A binder for this site on a WYL domain-containing protein from Methylococcales faces mixed chemistry. Across its strands and loops, aromatic rings lie among acidic, basic and amide side chains, so covering the nonpolar surface risks burying polar groups without partners. All structures and effects on binding here are computed, not measured.

Target sequence: MELTDYIASNRAVAEAVCQRLAHEIDKLGLSATVTYPQYEGSSFELIKDPYTGQQNLCCYWFDQHKRHRLGRLQFNSDGSFYAEYDVSQPHPTKKKWFIESVTAWGQADNMKAEAKLLPMAQ

Starting nanobody: QVQLQESGGGLVQAGGSLRLSCAASGTTFRIFNMGWYRQAPGKEREFVATIYLSGSAKYADSVKGRFTISRDNAKNTVYLQMNSLKPEDTAVYYCAVQLPSSPEELYWGQGTQVTVSS

This is the structural model for those sequences.
């Protein structure tokens, strides 16, 4: 099975994941312009499941300069997924920026999500 | 780095049961998949079971129906309930975790000995 077959077969679930991530980003109430994860134009590769050896699709999102990964969507061998996406925003009470990591995981019909403030990077 | 603390190994008679635990800690709480491998003396390390973050599990054929893997996501802990143990289950059992940052790799615990006497 070729990479393009994996991209096509996972599209419906991946778009639902992107939609859920966008929803969770919007719930943060951020004032700055944010970039949303989109399945179209993502970078793709196959990652071997280290437990079973099965090839699974991984999607990556990068900033516009392609220097920093903003997030990823990894499919698992059981058809579940894990996705995370970082947004940088001004801190609500301090004069500095922070990163919120928005995650979504589970199955297409039972998806969970959360946002978490990451520790400050140097 | 993720830190893994295994427990629950020991000596048990054939037909008996043991429950292994592995607690993960570190700078991340988004452990992707958790699982167990085992290695008998002179043999290659072999897959036993994994449980995905979703809660679904996969098992090696040799343990299906006898072993049950479960996880507690709030505690980042994986459990392996081993029933109907046989002497061929004797091995060092290793906890292994797959992190979101390196999905193609496993991070290993130090192992816990399980010995099944006839």
């Amino acid at each position: 099975m070729e990479l393009t077959d994996y991209i096509a077969s996972n599209r419906a679930v991946a778009e639902a994941v992107c939609q859920r991530l966008a929803h969770e980003i919007d719930k943060l109430g951020l004032s700055a312009t944010v970039t949303y994860p989109q399945y179209e134009g993502s970078s793709f590769e196959l990652i071997k499941d280290p437990y079973t050896g099965q090839q699974n699709l991984c999607c990556y999102w990068f900033d516009q300069h392609k220097r920093h990964r903003l997030g990823r969507l990894q499919f698992n061998s059981d058809g579940s997924f894990y996705a995370e996406y970082d947004v940088s925003q001004p801190h609500p009470t301090k004069k500095k920026w922070f990163i919120e990591s928005v995650t979504a995981w589970g199955q297409a019909d039972n998806m969970k999500a959360e946002a978490k403030l990451l520790p400050m990077a140097q | 780095q993720v830190q893994l603390q295994e427990s629950g190994g020991g000596l048990v008679q054939a037909g008996g049961s043991l429950r292994l635990s592995c607690a993960a800690s570190g700078t991340t709480f988004r452990i992707f998949n958790m699982g167990w491998y085992r290695q008998a003396p002179g043999k290659e390390r072999e897959f036993v079971a994994t449980i995905y973050l979703s809660g679904s599990a996969k098992y090696a054929d040799s343990v299906k129906g006898r072993f049950t893997i479960s996880r507690d996501n709030a505690k980042n802990t994986v459990y392996l309930q081993m029933n109907s143990l046989k002497p061929e289950d004797t091995a060092v059992y290793y906890c292994a975790v797959q992190l979101p940052s390196s999905p193609e790799e496993l991070y290993w615990g130090q192992g816990t000995q399980v010995t099944v006497s006839s």

Residues are numbered sequentially along each chain, not by an antibody scheme. Every substitution is in the binder. Each design is built on and compared with the reference, the best design so far, and its substitutions are carried forward only if it becomes the new reference.

## Design 1

With Thr50→Trp and Lys58→Tyr in CDR2 and Glu104→Gly in CDR3, the binder is expected to bind more tightly. Trp50 keeps threonine's contact with target Tyr51 and also reaches target Pro50, while Tyr58 trades target Thr52 and Ser77 for Tyr51 and Asp78. Position 104 only grazes the target before and after. Ring-against-ring packing may offset the hydrogen bonds that binder Gly35 and Tyr37 lose, though no substitution can yet take the credit. This design becomes the reference.

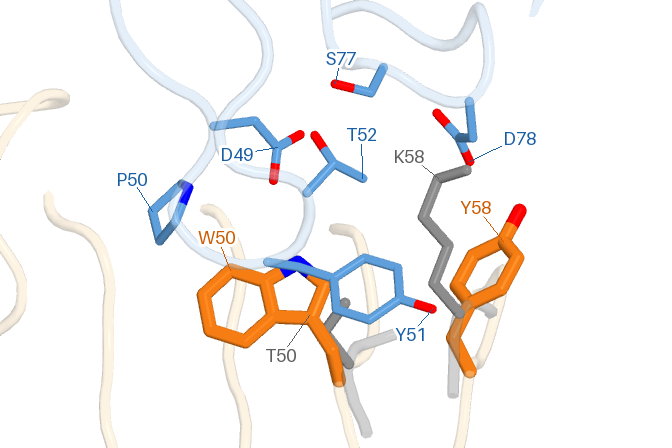
Lys58→Tyr and Thr50→Trp near target Pro50, Tyr51 and Asp78, with old side chains gray, new ones orange and target residues blue. Here and below, any dashes link polar atoms that lie close in one sampled model; some don't hold up in repeat predictions, and the text doesn't count them.

## Design 2

Adding Tyr58→Asn and Pro100→Ile should make binding about the same. Asn58 still touches target Tyr51 but loses Asp78. In CDR3, Ile100 preserves proline's backbone hydrogen bond to target Arg72 and its packing on Tyr82. Elsewhere, hydrogen bonds are gained and packing on target Trp105 is lost, so the effects may cancel. The reference stays.

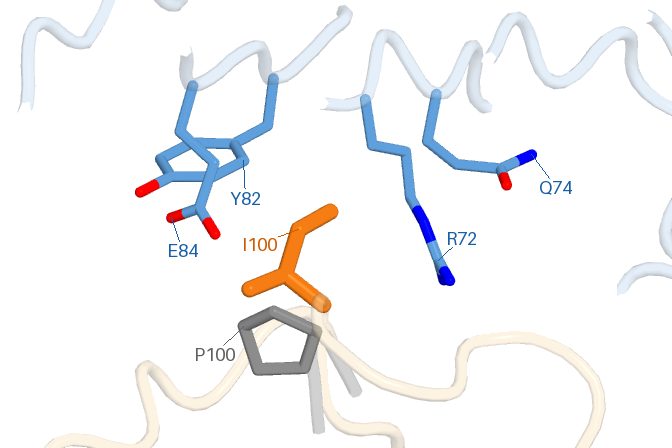
Pro100→Ile near target Arg72 and Tyr82.

## Design 3

When Trp50→Thr and Leu53→Arg are applied, contact with the target should weaken sharply, and no reliable complex is predicted. Trp50 covers target Pro50 and Tyr51, and its CDR2 neighbour Leu53 rests on target Tyr82 and Trp105. Shrinking one and charging the other probably disturbs both nonpolar patches.

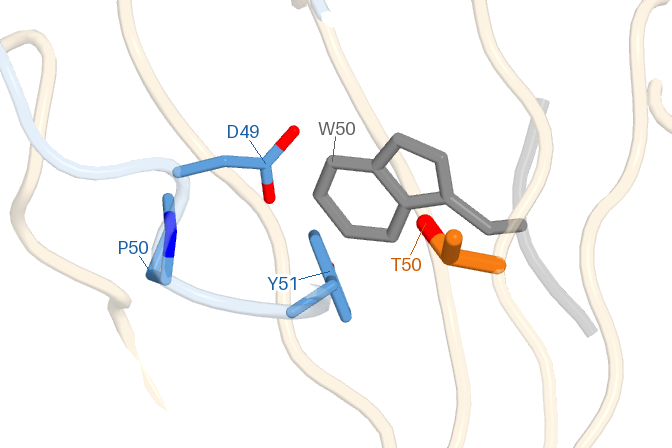
Trp50→Thr near target Pro50 and Tyr51.

## Design 4

When Tyr52→Asp and Ser101→Leu are introduced into the reference, predicted binding is greatly weakened, and the binder's placement becomes uncertain. In CDR2, Tyr52 hydrogen-bonds to target Asp49 and packs against Asp49, Asn76 and Asp78, so an aspartate there would face like charges. That seems the likelier cause, since Ser101 in CDR3 only brushes target Arg69.

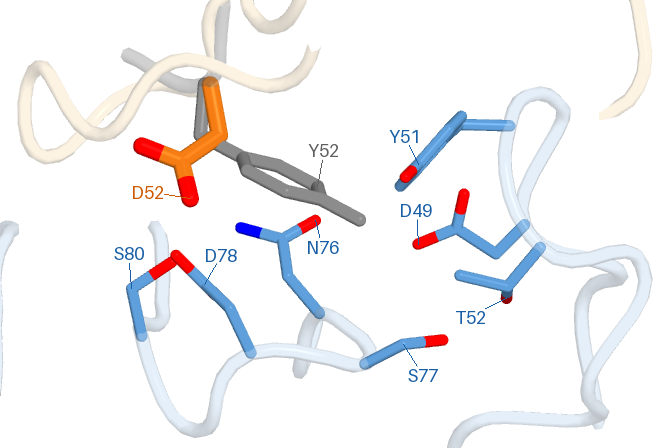
Tyr52→Asp, laid onto the earlier design's pose, near target Asp49, Asn76 and Asp78.

## Design 5

The interface after Tyr58→Phe, Pro100→Gln and Pro103→Val is plausibly much less stable, with no dependable binding mode. Phe58 lacks a hydroxyl near target Asp78. The two CDR3 prolines pack on the target, Pro100 on Tyr82 and Pro103 on Ile47 and Arg72, and replacing both may loosen the loop. The effects cannot be separated.

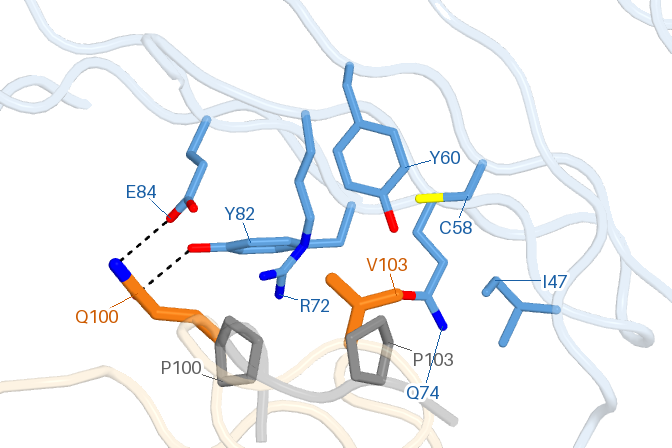
Pro103→Val and Pro100→Gln near target Ile47, Arg72 and Tyr82.

## Design 6

With Tyr52→Leu, Leu53→Ile and Ser56→Asp, all in CDR2, the binder is expected to bind less tightly. Leu52 keeps target Asn76 and Asp78 but cannot hydrogen-bond to Asp49. Ile53 keeps target Tyr82 but loses Trp105. Asp56 replaces a hydrogen bond to target Asp78 with a nearby like charge. Any of these could contribute.

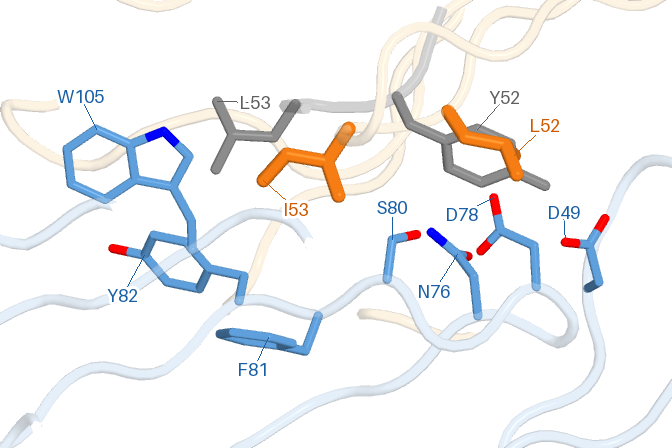
Tyr52→Leu and Leu53→Ile near target Asp49, Tyr82 and Trp105.

## Design 7

Adding Phe32→Tyr and Ser54→Leu should make binding far weaker, and the model cannot place the binder with confidence. Phe32 in CDR1 packs on target Gln74 and Tyr82, where an added hydroxyl may not fit. Ser54 in CDR2 sits just off target Asp78, Ser80 and Gly106, a polar setting that leucine could crowd.

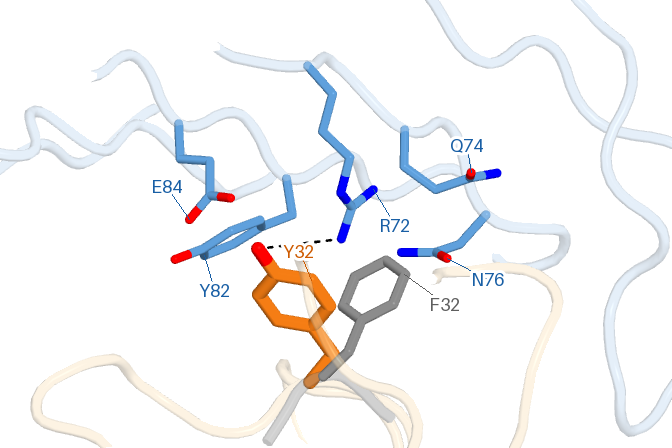
Phe32→Tyr near target Gln74 and Tyr82.

## Design 8

When Tyr58→Lys is applied, contact with the target should weaken greatly, leaving no trustworthy complex. This lone reversion removes the ring that packs on target Tyr51 and Asp78, and a positive charge near Asp78 apparently does not compensate. Asparagine was tolerated alongside Ile100, however, so a ring may not be essential. The long, flexible lysine may fit poorly beside binder Trp50.

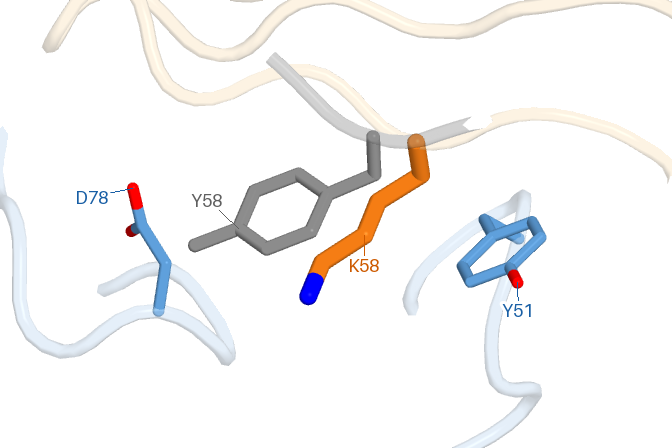
Tyr58→Lys near target Tyr51 and Asp78.

## Design 9

When Phe32→Glu and Tyr52→Leu are introduced, predicted binding is severely weakened, and no clear binding geometry emerges. Glu32 puts a charge where a ring lay on target Gln74 and Tyr82, and Leu52 lacks the hydroxyl for target Asp49. Design 6 stayed docked with Leu52, which casts suspicion on Glu32 or the combination.

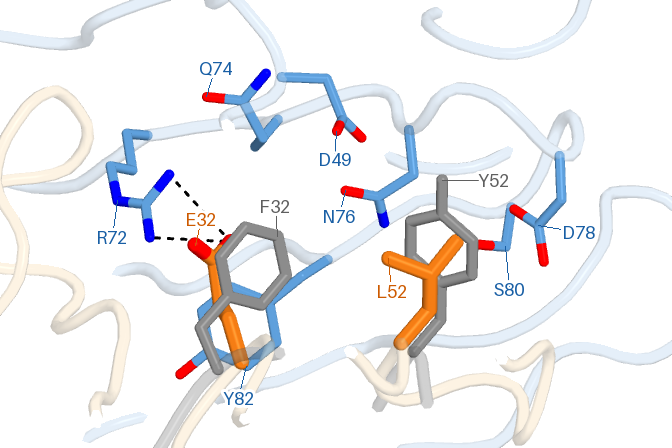
Tyr52→Leu and Phe32→Glu near target Asp49, Gln74 and Tyr82.

## Design 10

The interface after Trp50→Thr alone is plausibly less stable. Thr50 touches target Tyr51 but no longer packs on Pro50. Binder Tyr37 regains its contacts with this loop, while binder Asn33 loses its hydrogen bond to target Asn76 and binder Tyr58 leaves Tyr51. The large indole thus appears both to cover the loop and to position its neighbours. The milder loss than in design 3 suggests that Arg53 added to the cost there.

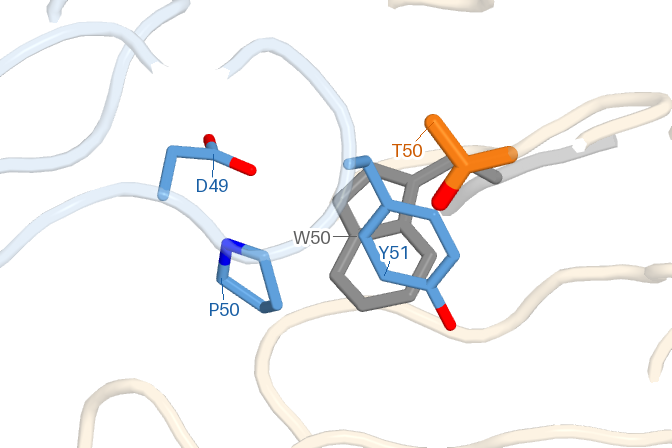
Trp50→Thr near target Asp49, Pro50 and Tyr51.

## Design 11

With Pro100→Leu, the binder is expected to bind more tightly. Leu100 retains the backbone hydrogen bond to target Arg72 and the packing on Tyr82, and now also packs against Arg72. Arginine's long side chain offers nonpolar surface, which leucine seems to reach better than proline or the β-branched isoleucine. This design becomes the reference.

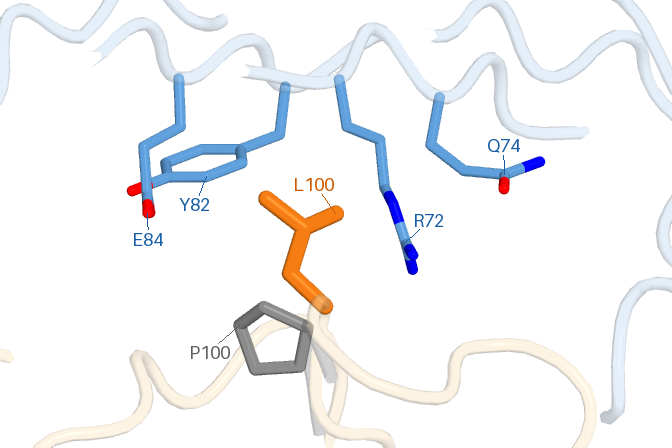
Pro100→Leu near target Arg72, Gln74 and Tyr82.

## Design 12

Adding Leu100→Gln should make binding weaker. The backbone hydrogen bond and the contact with target Tyr82 survive, but the packing on target Arg72 disappears. Glutamine is similar to leucine in size, so the position probably favors nonpolar character as well as reach.

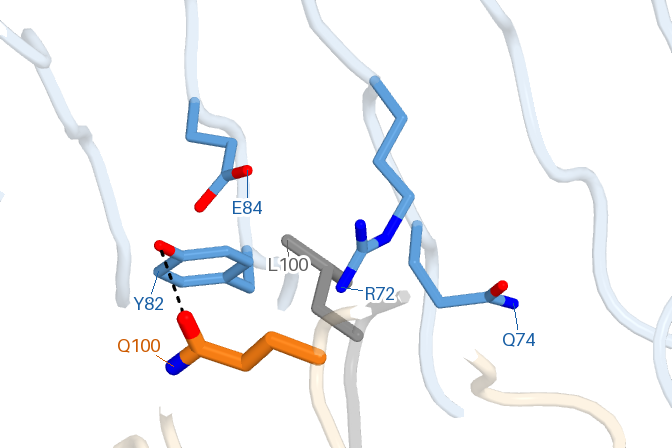
Leu100→Gln near target Arg72 and Tyr82.

## Design 13

When Trp50→Thr, Gln98→Arg and Ser101→Thr are applied, contact with the target should weaken drastically, and the predicted docking is unreliable. Trp50 and the CDR3 residue Gln98 both pack on target Pro50, and the backbone of Ser101 hydrogen-bonds to target Arg72. Thr50 alone was less costly, so a bulky cation at 98 or branching at 101 may compound the loss.

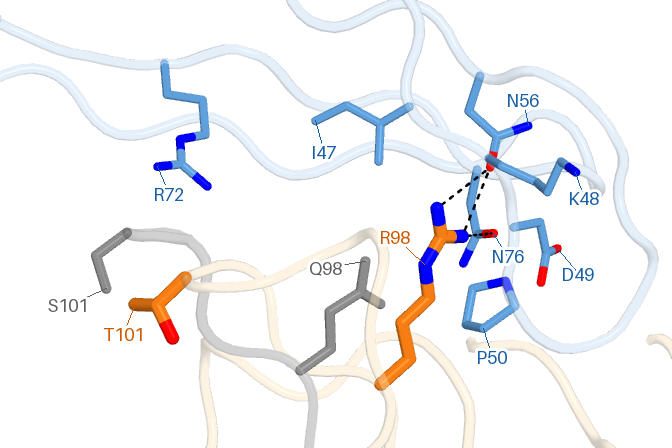
Gln98→Arg and Ser101→Thr near target Pro50 and Arg72.

## Design 14

When Tyr52→Thr and Leu100→Tyr are introduced, predicted binding is much weakened, with no well-defined complex. Threonine is probably too short to reproduce tyrosine's hydrogen bond to target Asp49, and a ring at 100 may be too large for leucine's place against target Arg72 and Tyr82.

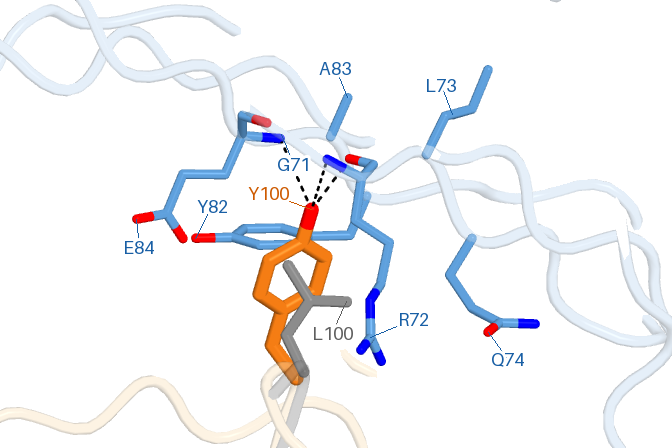
Leu100→Tyr near target Arg72, Gln74 and Tyr82.

## Design 15

The interface after Tyr52→Gly, Leu53→Arg and Gly104→Met is plausibly far less stable, and the binder's position is unresolved. Gly52 removes the side chain spanning target Asp49, Asn76 and Asp78, while Arg53 brings charge to target Tyr82 and Trp105. Met104 adds bulk where glycine skims target Ile47. The CDR2 changes seem the likelier causes.

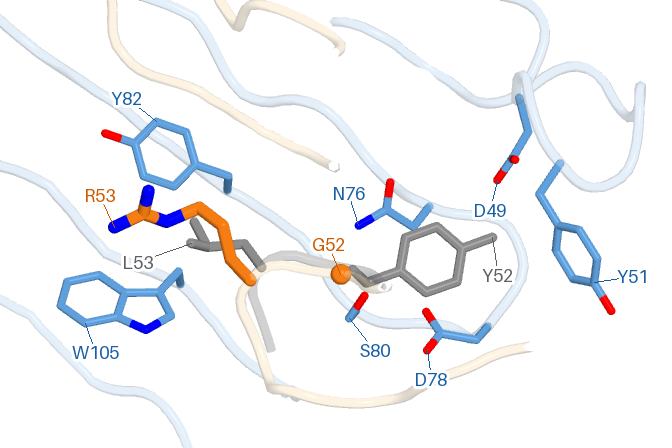
Tyr52→Gly and Leu53→Arg, laid onto the earlier design's pose, near target Asp49, Tyr82 and Trp105.

## Design 16

With Tyr52→Phe, Tyr58→Gln and Leu100→Trp, the binder is expected to bind far less tightly, and no credible arrangement is found. In the reference, Tyr52 hydrogen-bonds to target Asp49 and Tyr58 to target Asp78. Both hydroxyls are removed, and tryptophan may also crowd target Arg72 and Tyr82.

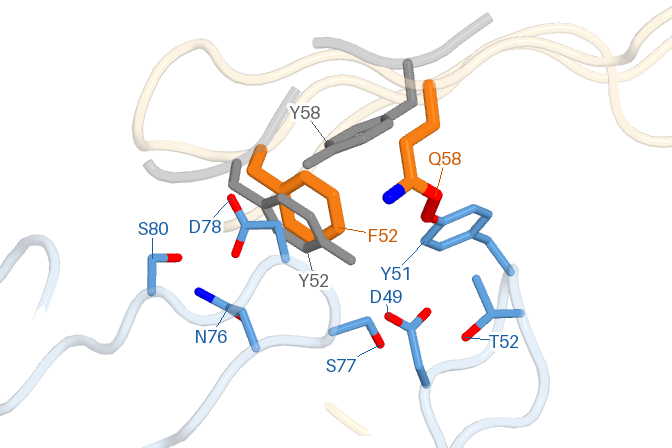
Tyr52→Phe and Tyr58→Gln near target Asp49, Tyr51 and Asp78.

## Design 17

Adding Asn33→Arg, Tyr52→Phe and Leu106→Ile should make binding much weaker, leaving the modelled complex in doubt. Asn33 in CDR1 hydrogen-bonds to target Asn76, a bond the much longer arginine may not preserve. Phe52 has no hydroxyl for target Asp49, and Ile106 reshapes a CDR3 contact with target Pro50. No single cause is isolated.

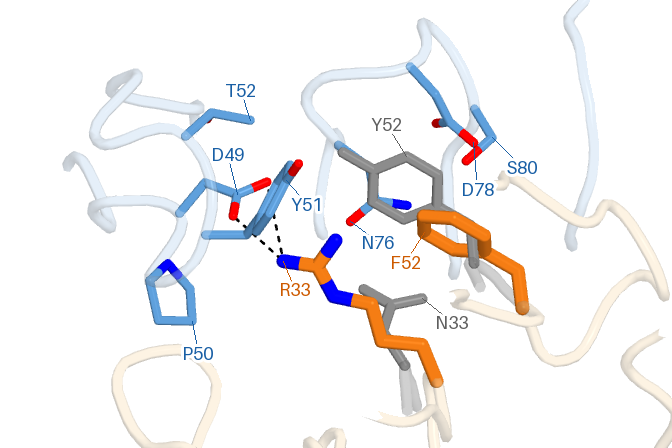
Tyr52→Phe and Asn33→Arg near target Asp49 and Asn76.

## Design 18

When Arg30→Lys and Gln98→Glu are applied, contact with the target should strengthen greatly. In CDR1, Arg30 hydrogen-bonds to and packs on target Tyr82, whereas Lys30 hardly reaches it. Glu98 packs on target Pro50 just as glutamine does, and binder Ser54 gains packing on target Gly106. These contacts do not explain so large a gain, and neither substitution is tested alone. This design becomes the reference.

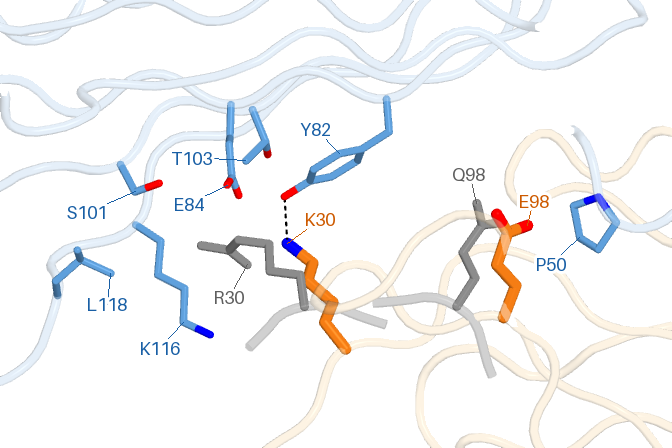
Arg30→Lys and Gln98→Glu near target Pro50 and Tyr82.

## What the predictions favor

Design 18 is the best overall, with a confidently modelled interface and far better predicted binding than the start. It carries Arg30→Lys, Thr50→Trp, Lys58→Tyr, Gln98→Glu, Pro100→Leu and Glu104→Gly.

Final sequence: QVQLQESGGGLVQAGGSLRLSCAASGTTFKIFNMGWYRQAPGKEREFVAWIYLSGSAYYADSVKGRFTISRDNAKNTVYLQMNSLKPEDTAVYYCAVELLSSPGELYWGQGTQVTVSS

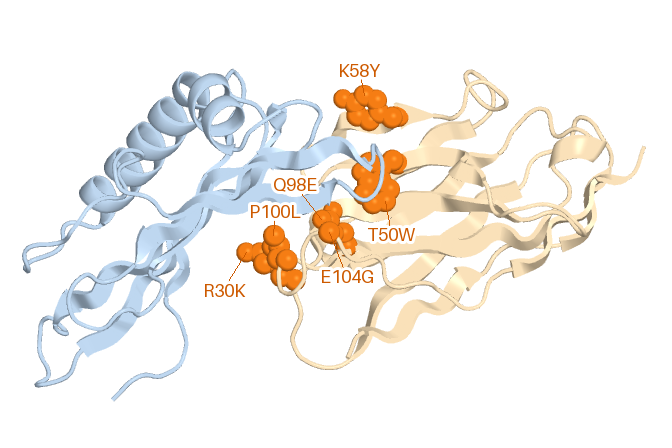
The final complex, with the target pale blue, the binder pale orange and side chains that differ from the start as orange spheres.

The predictions favor enclosing the target's Pro50–Tyr51 loop with binder Phe47, Trp50, Tyr58, Glu98 and Leu106, and placing a medium-sized nonpolar side chain at binder position 100 against target Arg72 and Tyr82. Single substitutions support Trp50 over threonine, Tyr58 over lysine, and Leu100 over proline or glutamine.

Evidence from combined substitutions is less certain. It favors keeping binder Phe32 and Leu53 on target Tyr82, and hydrogen-bond donors at the polar residues: binder Tyr52 for target Asp49, and binder Asn33 for target Asn76. Lys30 and Glu98 are favored as a pair.

The same evidence argues against acidic side chains at binder positions 52 and 56 near the target's aspartates, charge at 32 or 53, large rings at 100, and removing the hydroxyl of Tyr52.